# Side-chain replacements in a minibinder against a Mop domain-containing protein

Target, a Mop domain-containing protein or possibly one domain of it: MSITSVNVRNQFKGVIKEVLEGSVVSEINIETKAGVFTSIISTRSVKDLDLKVGSEVVVLIKSTEVSLAKL

Starting minibinder, 94 residues: SDKNFDIAGFMDEFEALVERLAAGYPQFLREARAAVRRIHKDFRDLPFSKAEQRQGTKNLRRMLVRNMRKRDAAAADEFKRENAALARRYLGVD

This is the structural model for those sequences.
Amino acid sequence: MSITSVNVRNQFKGVIKEVLEGSVVSEINIETKAGVFTSIISTRSVKDLDLKVGSEVVVLIKSTEVSLAKL
Amino acid sequence: SDKNFDIAGFMDEFEALVERLAAGYPQFLREARAAVRRIHKDFRDLPFSKAEQRQGTKNLRRMLVRNMRKRDAAAADEFKRENAALARRYLGVD
């Protein structure tokens, strides 16, 4: 699945494996081929986007948020 | 109870704390920084009450402590102590 009109260079298709719901803020863990990503967003956003275990999503990371460490 | 409530001050200092204590854990730092900035923006732009903002910071603090502990328990203990002090100072909570 691809997203049109998105200006974010790093995109990882995945499936929500866990939703840890708080009353106001929720944590979502997404399994992708690149590993597990954690997103922490308002519970309102979780409900507005109908995010639940099994939802297919794309993790979006701006290039400016990718850091490098040399081995 | 509400005498000292400065959500913007709390969120700014909380972000600085995350930057310092998570510097050695790049993926966690990226995710935590994004979380703090997103929640701060939501508190600014959406009609959250003070009670909801307090509860949201409680949710966020606990989630980040738990995730930091998976990487470094000592750093997580320091983070928990320091973010609790920030909450007392800026949000008037215990």
């Amino acid at each position: 699945m691809s997203i049109t009109s998105v200006n974010v260079r790093n995109q990882f298709k995945g499936v929500i494996k866990e939703v840890l719901e708080g009353s106001v803020v929720s944590e979502i863990n997404i399994e992708t081929k690149a590993g597990v990503f954690t997103s922490i967003i308002s519970t309102r956003s979780v409900k507005d986007l109908d995010l639940k275990v099994g939802s297919e999503v794309v993790v979006l990371i701006k290039s400016t948020e990718v850091s490098l460490a040399k081995l | 109870s509400d005498k000292n409530f400065d959500i913007a001050g709390f969120m700014d200092e909380f972000e600085a704390l995350v930057e310092r204590l998570a510097a050695g854990y790049p993926q966690f730092l990226r995710e935590a920084r994004a979380a703090v900035r997103r929640i701060h923006k939501d508190f600014r732009d959406l009609p959250f009450s003070k009670a909801e903002q307090r509860q949201g910071t409680k949710n966020l603090r606990r989630m980040l402590v738990r995730n930091m502990r998976k990487r470094d328990a000592a750093a997580a203990d320091e983070f928990k102590r320091e973010n609790a002090a920030l909450a007392r100072r800026y949000l008037g909570v215990d």

The site is mostly strand and loop. Target V24, V25, I40 and I41 offer nonpolar surface, with charged E27 and R44 nearby and backbone hydrogen-bond partners at V24, V25, V36 and T38. The binder meets it with helices 2 and 3 and the loop between them.

Every structure here is computed, and each verdict reflects a prediction rather than a measured affinity. Each variant is built from and compared with the parent, the best design so far. All replacements are in the binder.

## Q55Y

With Q55Y in helix 3, the design is predicted to bind far more weakly. The parent's glutamine rests against target V24, whereas the variant has no reliable placement on the target. A rigid aromatic ring may be too bulky for a space that suits a flexible amide. The starting design remains the parent.

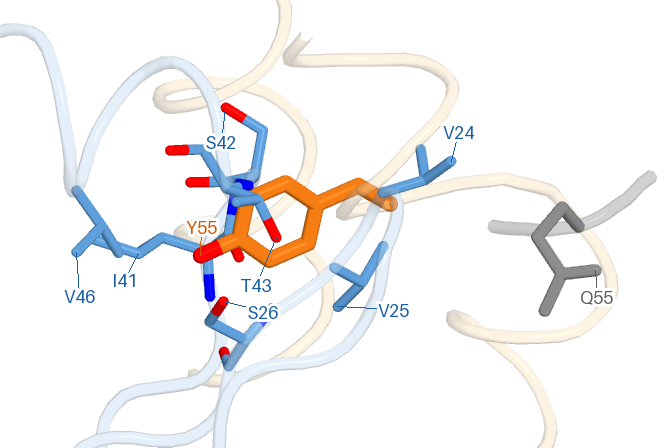
Q55Y is overlaid on the parent's pose near target V24, V25 and S42, with the old side chain gray, the new one orange and target residues blue. These views use one predicted model apiece and draw its polar contacts as dashes; the text follows the consensus of the predictions, so the two can differ.

## Q27N and L60F

Pairing Q27N in helix 2 with L60F in helix 3 gives a much poorer predicted binder. Q27 hydrogen-bonds to the backbone of target V36, but the shorter asparagine holds no lasting contact, perhaps for lack of reach. F60 packs against target I40, which leucine only grazes, while binder I39 loses target S42. The added packing does not rescue the pair, and both replacements are dropped.

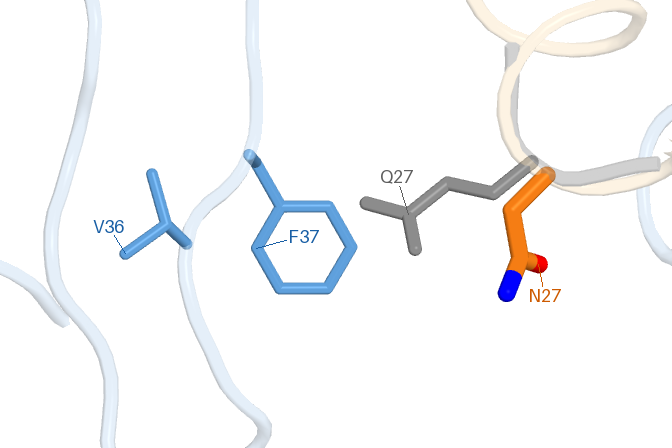
Q27N is shown beside target V36 and F37.

## F48R

The modelled interaction gets much weaker with F48R. In the parent, this loop phenylalanine lies against target V24 and R44, but with arginine the complex becomes uncertain. The replacement probably both removes a useful flat surface and brings positive charge toward target R44. F48 stays.

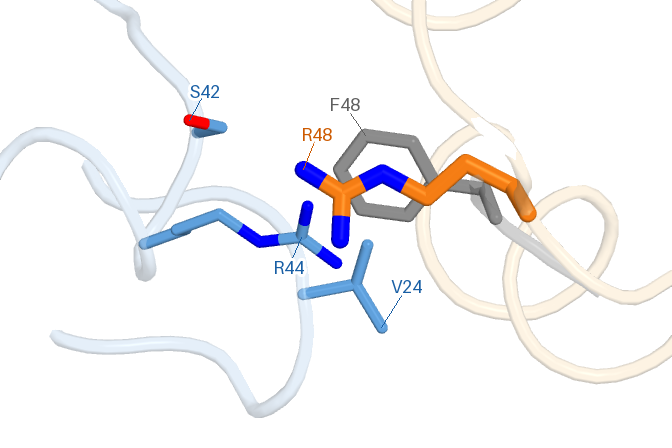
F48R is laid onto the parent's pose with target V24, S42 and R44.

## E31K and L46Q

E31K in helix 2 and L46Q in the loop together weaken predicted binding sharply. K31 still touches target T38 but lacks the glutamate's hydrogen bond to its backbone, consistent with swapping an acceptor for a donor. Q46 hydrogen-bonds to target R44, which leucine scarcely reaches. Elsewhere, binder Q27, R30 and I39 lose their contacts with target V36, I61 and S42, respectively. These losses may outweigh the new bond, and the parent is unchanged.

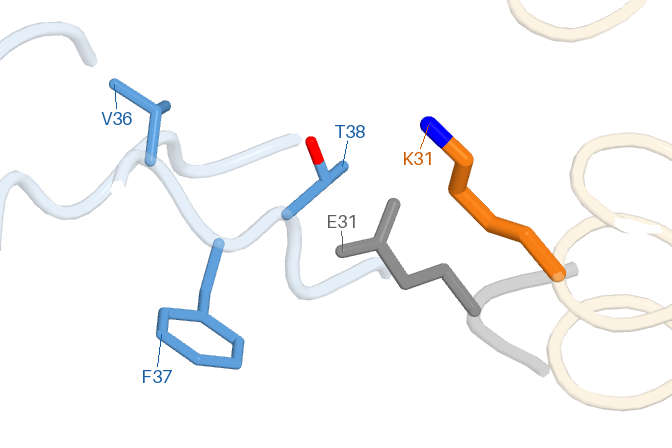
E31K appears with target V36, F37 and T38.

## Q27E and E52R

The variant carrying Q27E and E52R is a far poorer predicted binder and is set aside. In the parent, Q27 bonds to the target V36 backbone and E52, in helix 3, brushes target V24. The variant's pose is too uncertain to assign contacts. Glutamate lacks glutamine's hydrogen-bond donor, and arginine reverses a charge near target R44, so either could be responsible.

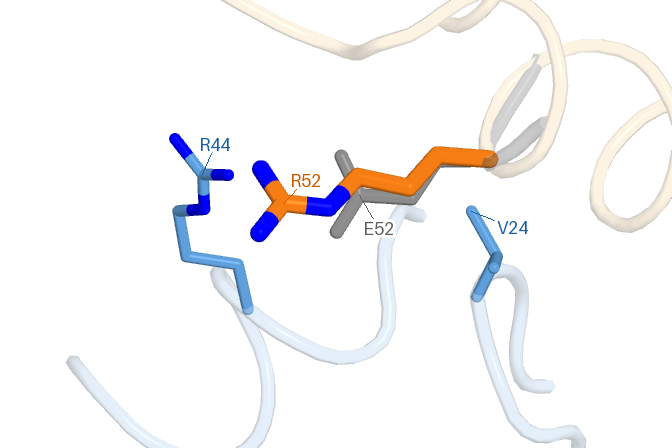
E52R is superposed on the parent's pose near target V24 and R44.

## A35G and E52F

Predicted binding is much weaker with A35G and E52F, and no dependable pose emerges. Glycine removes the helix 2 methyl group that sits against target I40, and it generally makes helices less stable. Phenylalanine replaces an acid at the fringe of target V24 with a large ring. Their effects cannot be separated, and neither is kept.

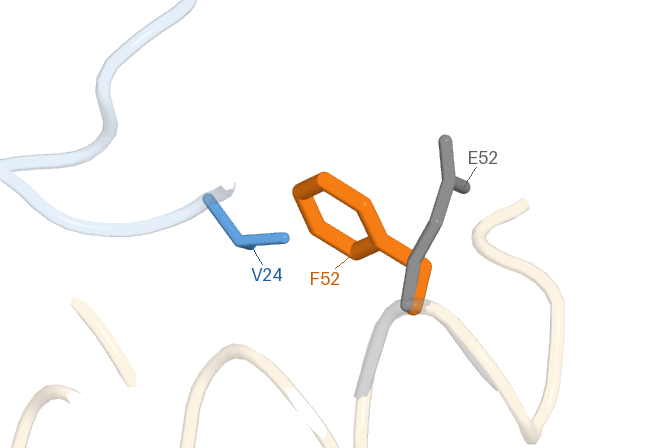
E52F is overlaid on the parent's pose beside target V24.

## E52M

E52M alone makes the modelled interaction far weaker, leaving the binder without a well-defined position. Glutamate's faint contact with target V24 does not explain so large an effect. Its negative charge may complement nearby target R44, an interpretation that also fits the arginine and phenylalanine variants. E52 is retained.

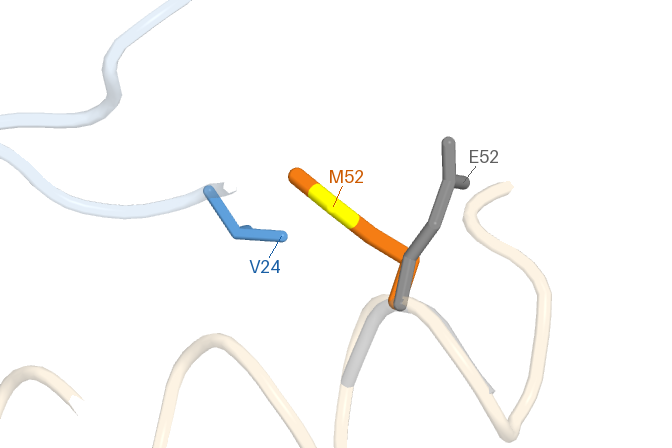
E52M is shown on the parent's pose with target V24.

## P47D and F48Y

With the loop replacements P47D and F48Y, the design is predicted to bind more tightly. Proline hardly touches target R44, whereas D47 forms a salt bridge with it. Y48 preserves the ring's packing against target V24 and R44. Binder F43 also gains contact with target V24, although binder I39 loses target S42.

Adding a complementary charge while keeping the aromatic surface is a plausible explanation, but neither replacement is tested alone. Both pass into the new parent.

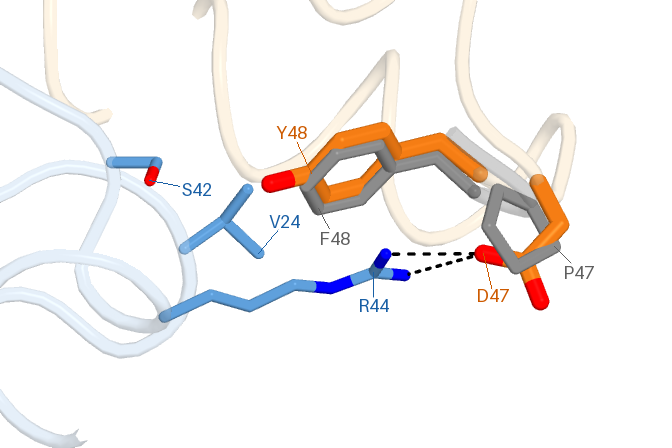
P47D and F48Y are shown with target V24, S42 and R44.

## N59K and M63G

Combining N59K and M63G in helix 3 yields a much poorer predicted binder with no trustworthy pose. N59 hydrogen-bonds to the backbone of target V24 and V25, while M63 spans target V25, S26, E27 and I40. Lysine is unlikely to reproduce the compact amide's geometry, and glycine has no side chain to cover that surface. Either loss could matter, and the pair is discarded.

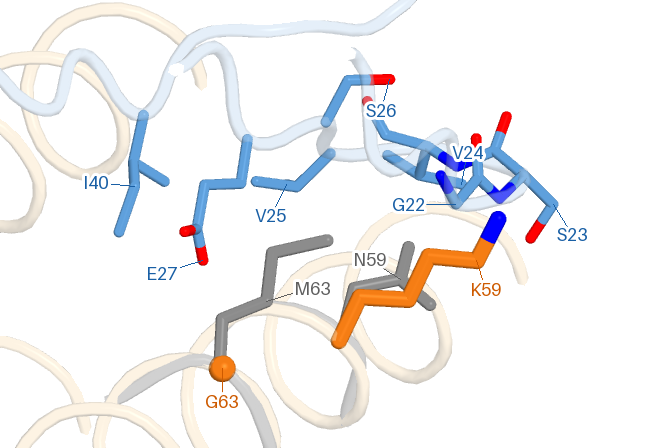
N59K and M63G are overlaid on the parent's pose with target G22 through E27 and I40.

## D47W and N59H

The modelled interaction weakens greatly with D47W and N59H, and the docking becomes uncertain. Tryptophan cannot form aspartate's salt bridge with target R44. Histidine can hydrogen-bond, but its ring may fit the target V24 and V25 backbone less well than asparagine does. The individual costs are unknown, and the parent keeps D47 and N59.

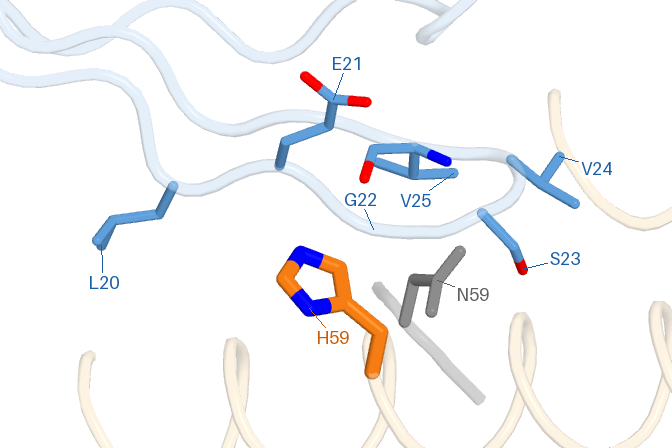
N59H is shown near target L20, G22, V24 and V25.

## F43W and E52F

Together, F43W and E52F are predicted to make binding far weaker. In the current parent, F43 of helix 2 packs against target V24, and E52 now forms a salt bridge with target R44. The variant has no reliable pose. Losing the acid fits the earlier E52M result, so this pair says little about tryptophan itself. Neither replacement is adopted.

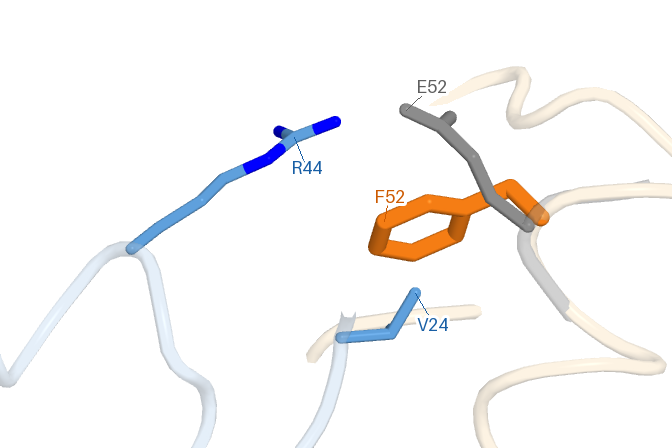
E52F is laid onto the parent's pose with target V24 and R44.

## R30M

R30M, in helix 2, gives a better predicted binder. Arginine lies against target I61 and E65. Methionine keeps I61, gives up E65 and adds target F37, while binder L64 regains the contact with target I40 seen in the starting design. A flexible, uncharged side chain probably suits the nonpolar F37 and I61 surface better, especially as arginine shows no salt bridge with E65. M30 joins D47 and Y48 in the new parent.

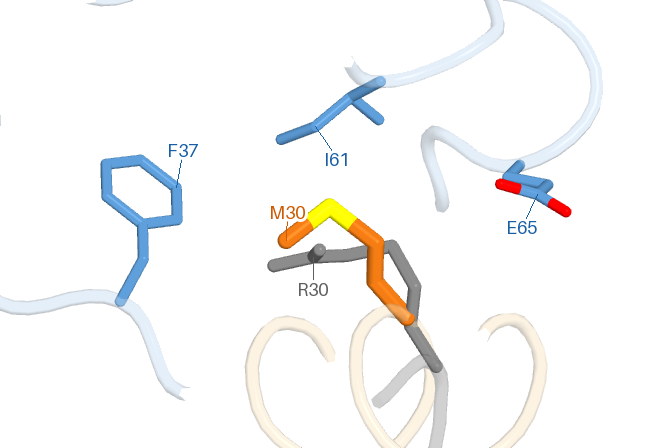
R30M appears with target F37, I61 and E65.

## L60M

With L60M, the binder is predicted to bind much more weakly and has no settled pose. Leucine only skims target I40, so direct contacts do not account for the result. Its shape may help position helix 3, which could also apply to the earlier L60F pair. L60 remains.

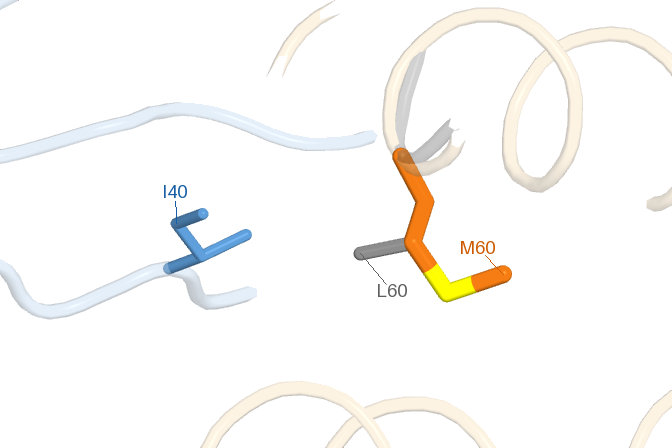
L60M is superposed on the parent's pose beside target I40.

## M11F

M11F leaves predicted binding essentially unchanged. Neither methionine nor phenylalanine at this helix 1 position keeps contact with the target, so the ring apparently adds nothing to the interface. The parent retains M11.

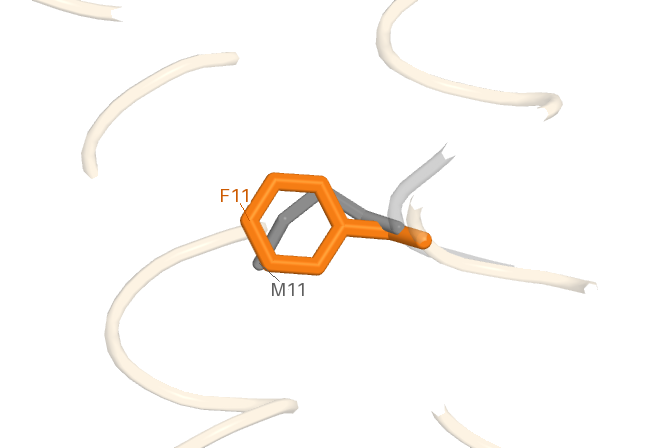
M11F is shown with no target residue close enough to draw.

## Y48N and R66F

Y48N with R66F makes a far poorer predicted binder, whose placement is unresolved. Asparagine removes the ring lying against target V24 and R44. Phenylalanine removes the positive charge through which R66, in helix 3, pairs with target E27. The result agrees with the preference for a ring suggested by F48R, though the lost salt bridge may also contribute. Both replacements are dropped.

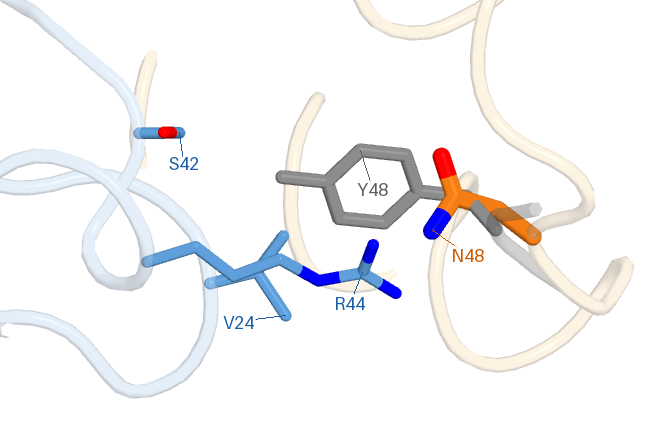
Y48N is overlaid on the parent's pose with target V24, S42 and R44.

## Q27K

The modelled interaction is about as strong with Q27K as in the parent. Lysine keeps the hydrogen bond to the target V36 backbone, and binder R33 gains packing and a backbone hydrogen bond with target E65, without a clear benefit. Glutamine and lysine are both long donors, which may explain why they make a bond that asparagine misses. The parent keeps Q27.

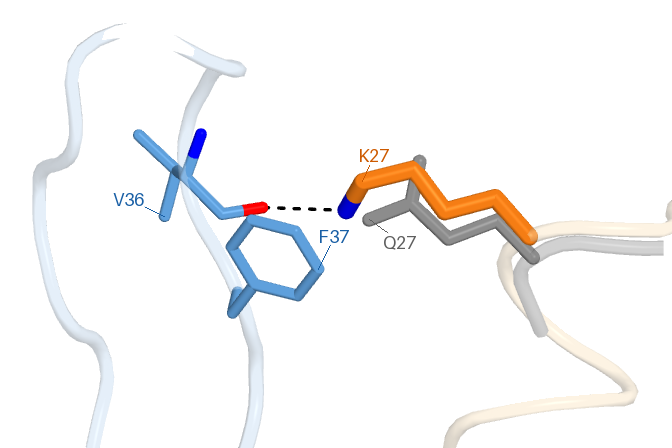
Q27K is shown beside target V36 and F37.

## L64R

Predicted binding becomes far weaker with L64R in helix 3. Leucine packs against target I40, whereas the arginine variant cannot be placed with confidence. A long, charged side chain is probably costly against this nonpolar surface. L64 stays.

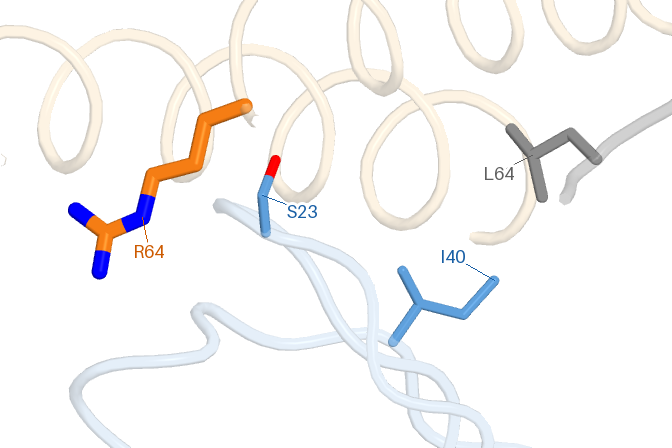
L64R is shown on the parent's pose near target S23 and I40.

## F43A and L60D

The design with F43A and L60D is predicted to bind much more weakly, and its pose is uncertain. Alanine removes the ring touching target V24, while aspartate introduces charge at the edge of target I40. Because even L60M fares poorly, position 60 could account for the result without F43A. The parent is unchanged.

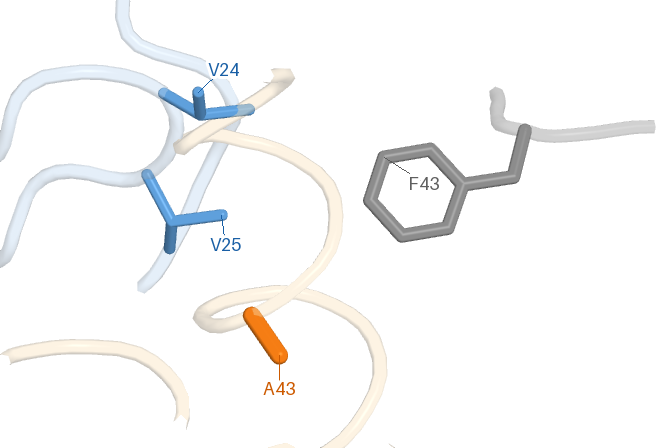
F43A is laid onto the parent's pose with target V24 and V25.

## Q27E and G56P

Q27E and G56P together give a much weaker modelled interaction with no reliable pose. Glutamate cannot donate the hydrogen bond that glutamine presumably offers the target V36 backbone. G56 lies just within reach of target V24 and V25, and proline there could distort helix 3. Neither effect is isolated, and neither replacement is kept.

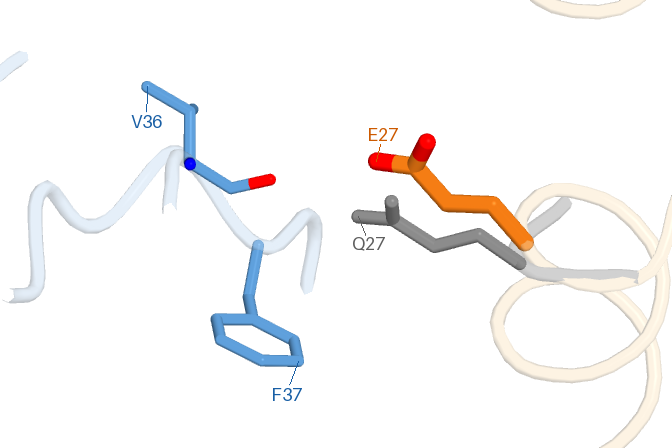
Q27E is overlaid on the parent's pose beside target V36 and F37.

## The resulting design

The best design carries R30M, P47D and F48Y. It is a better predicted binder than the start, with a confidently modelled interface.

Final sequence: SDKNFDIAGFMDEFEALVERLAAGYPQFLMEARAAVRRIHKDFRDLDYSKAEQRQGTKNLRRMLVRNMRKRDAAAADEFKRENAALARRYLGVD

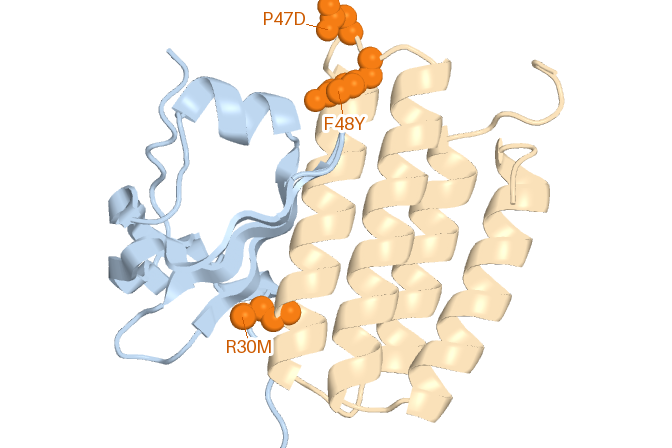
The whole final complex shows the target in pale blue, the binder in pale orange and the side chains that differ from the start as orange spheres.

## What the predictions favor at this site

The predictions favor nonpolar side chains over the target's nonpolar patches. Binder M30 meets target F37 and I61; binder A35, M63 and L64 cover target I40; and binder I39 and F43 meet target V25 and V24, respectively. Single replacements support methionine over arginine at position 30 and leucine at positions 60 and 64. Evidence for the others comes from paired replacements or contacts alone.

Around target R44, the favored arrangement has acids at binder positions 47 and 52 and an aromatic ring at 48, which also covers target V24. Target E27 takes a salt bridge from binder R66 and a hydrogen bond from binder N67. The target backbone appears to suit a long donor at binder position 27, glutamate at 31 and asparagine at 59, although the last two are changed only in pairs.

The predictions argue against arginine at binder positions 48 and 64, tyrosine in place of Q55, and loss of the acid at 52. Glycine or proline introduced into the contacting helices also fares poorly, though only in combinations. Even a residue that scarcely touches the target, such as binder L60, can be costly to replace.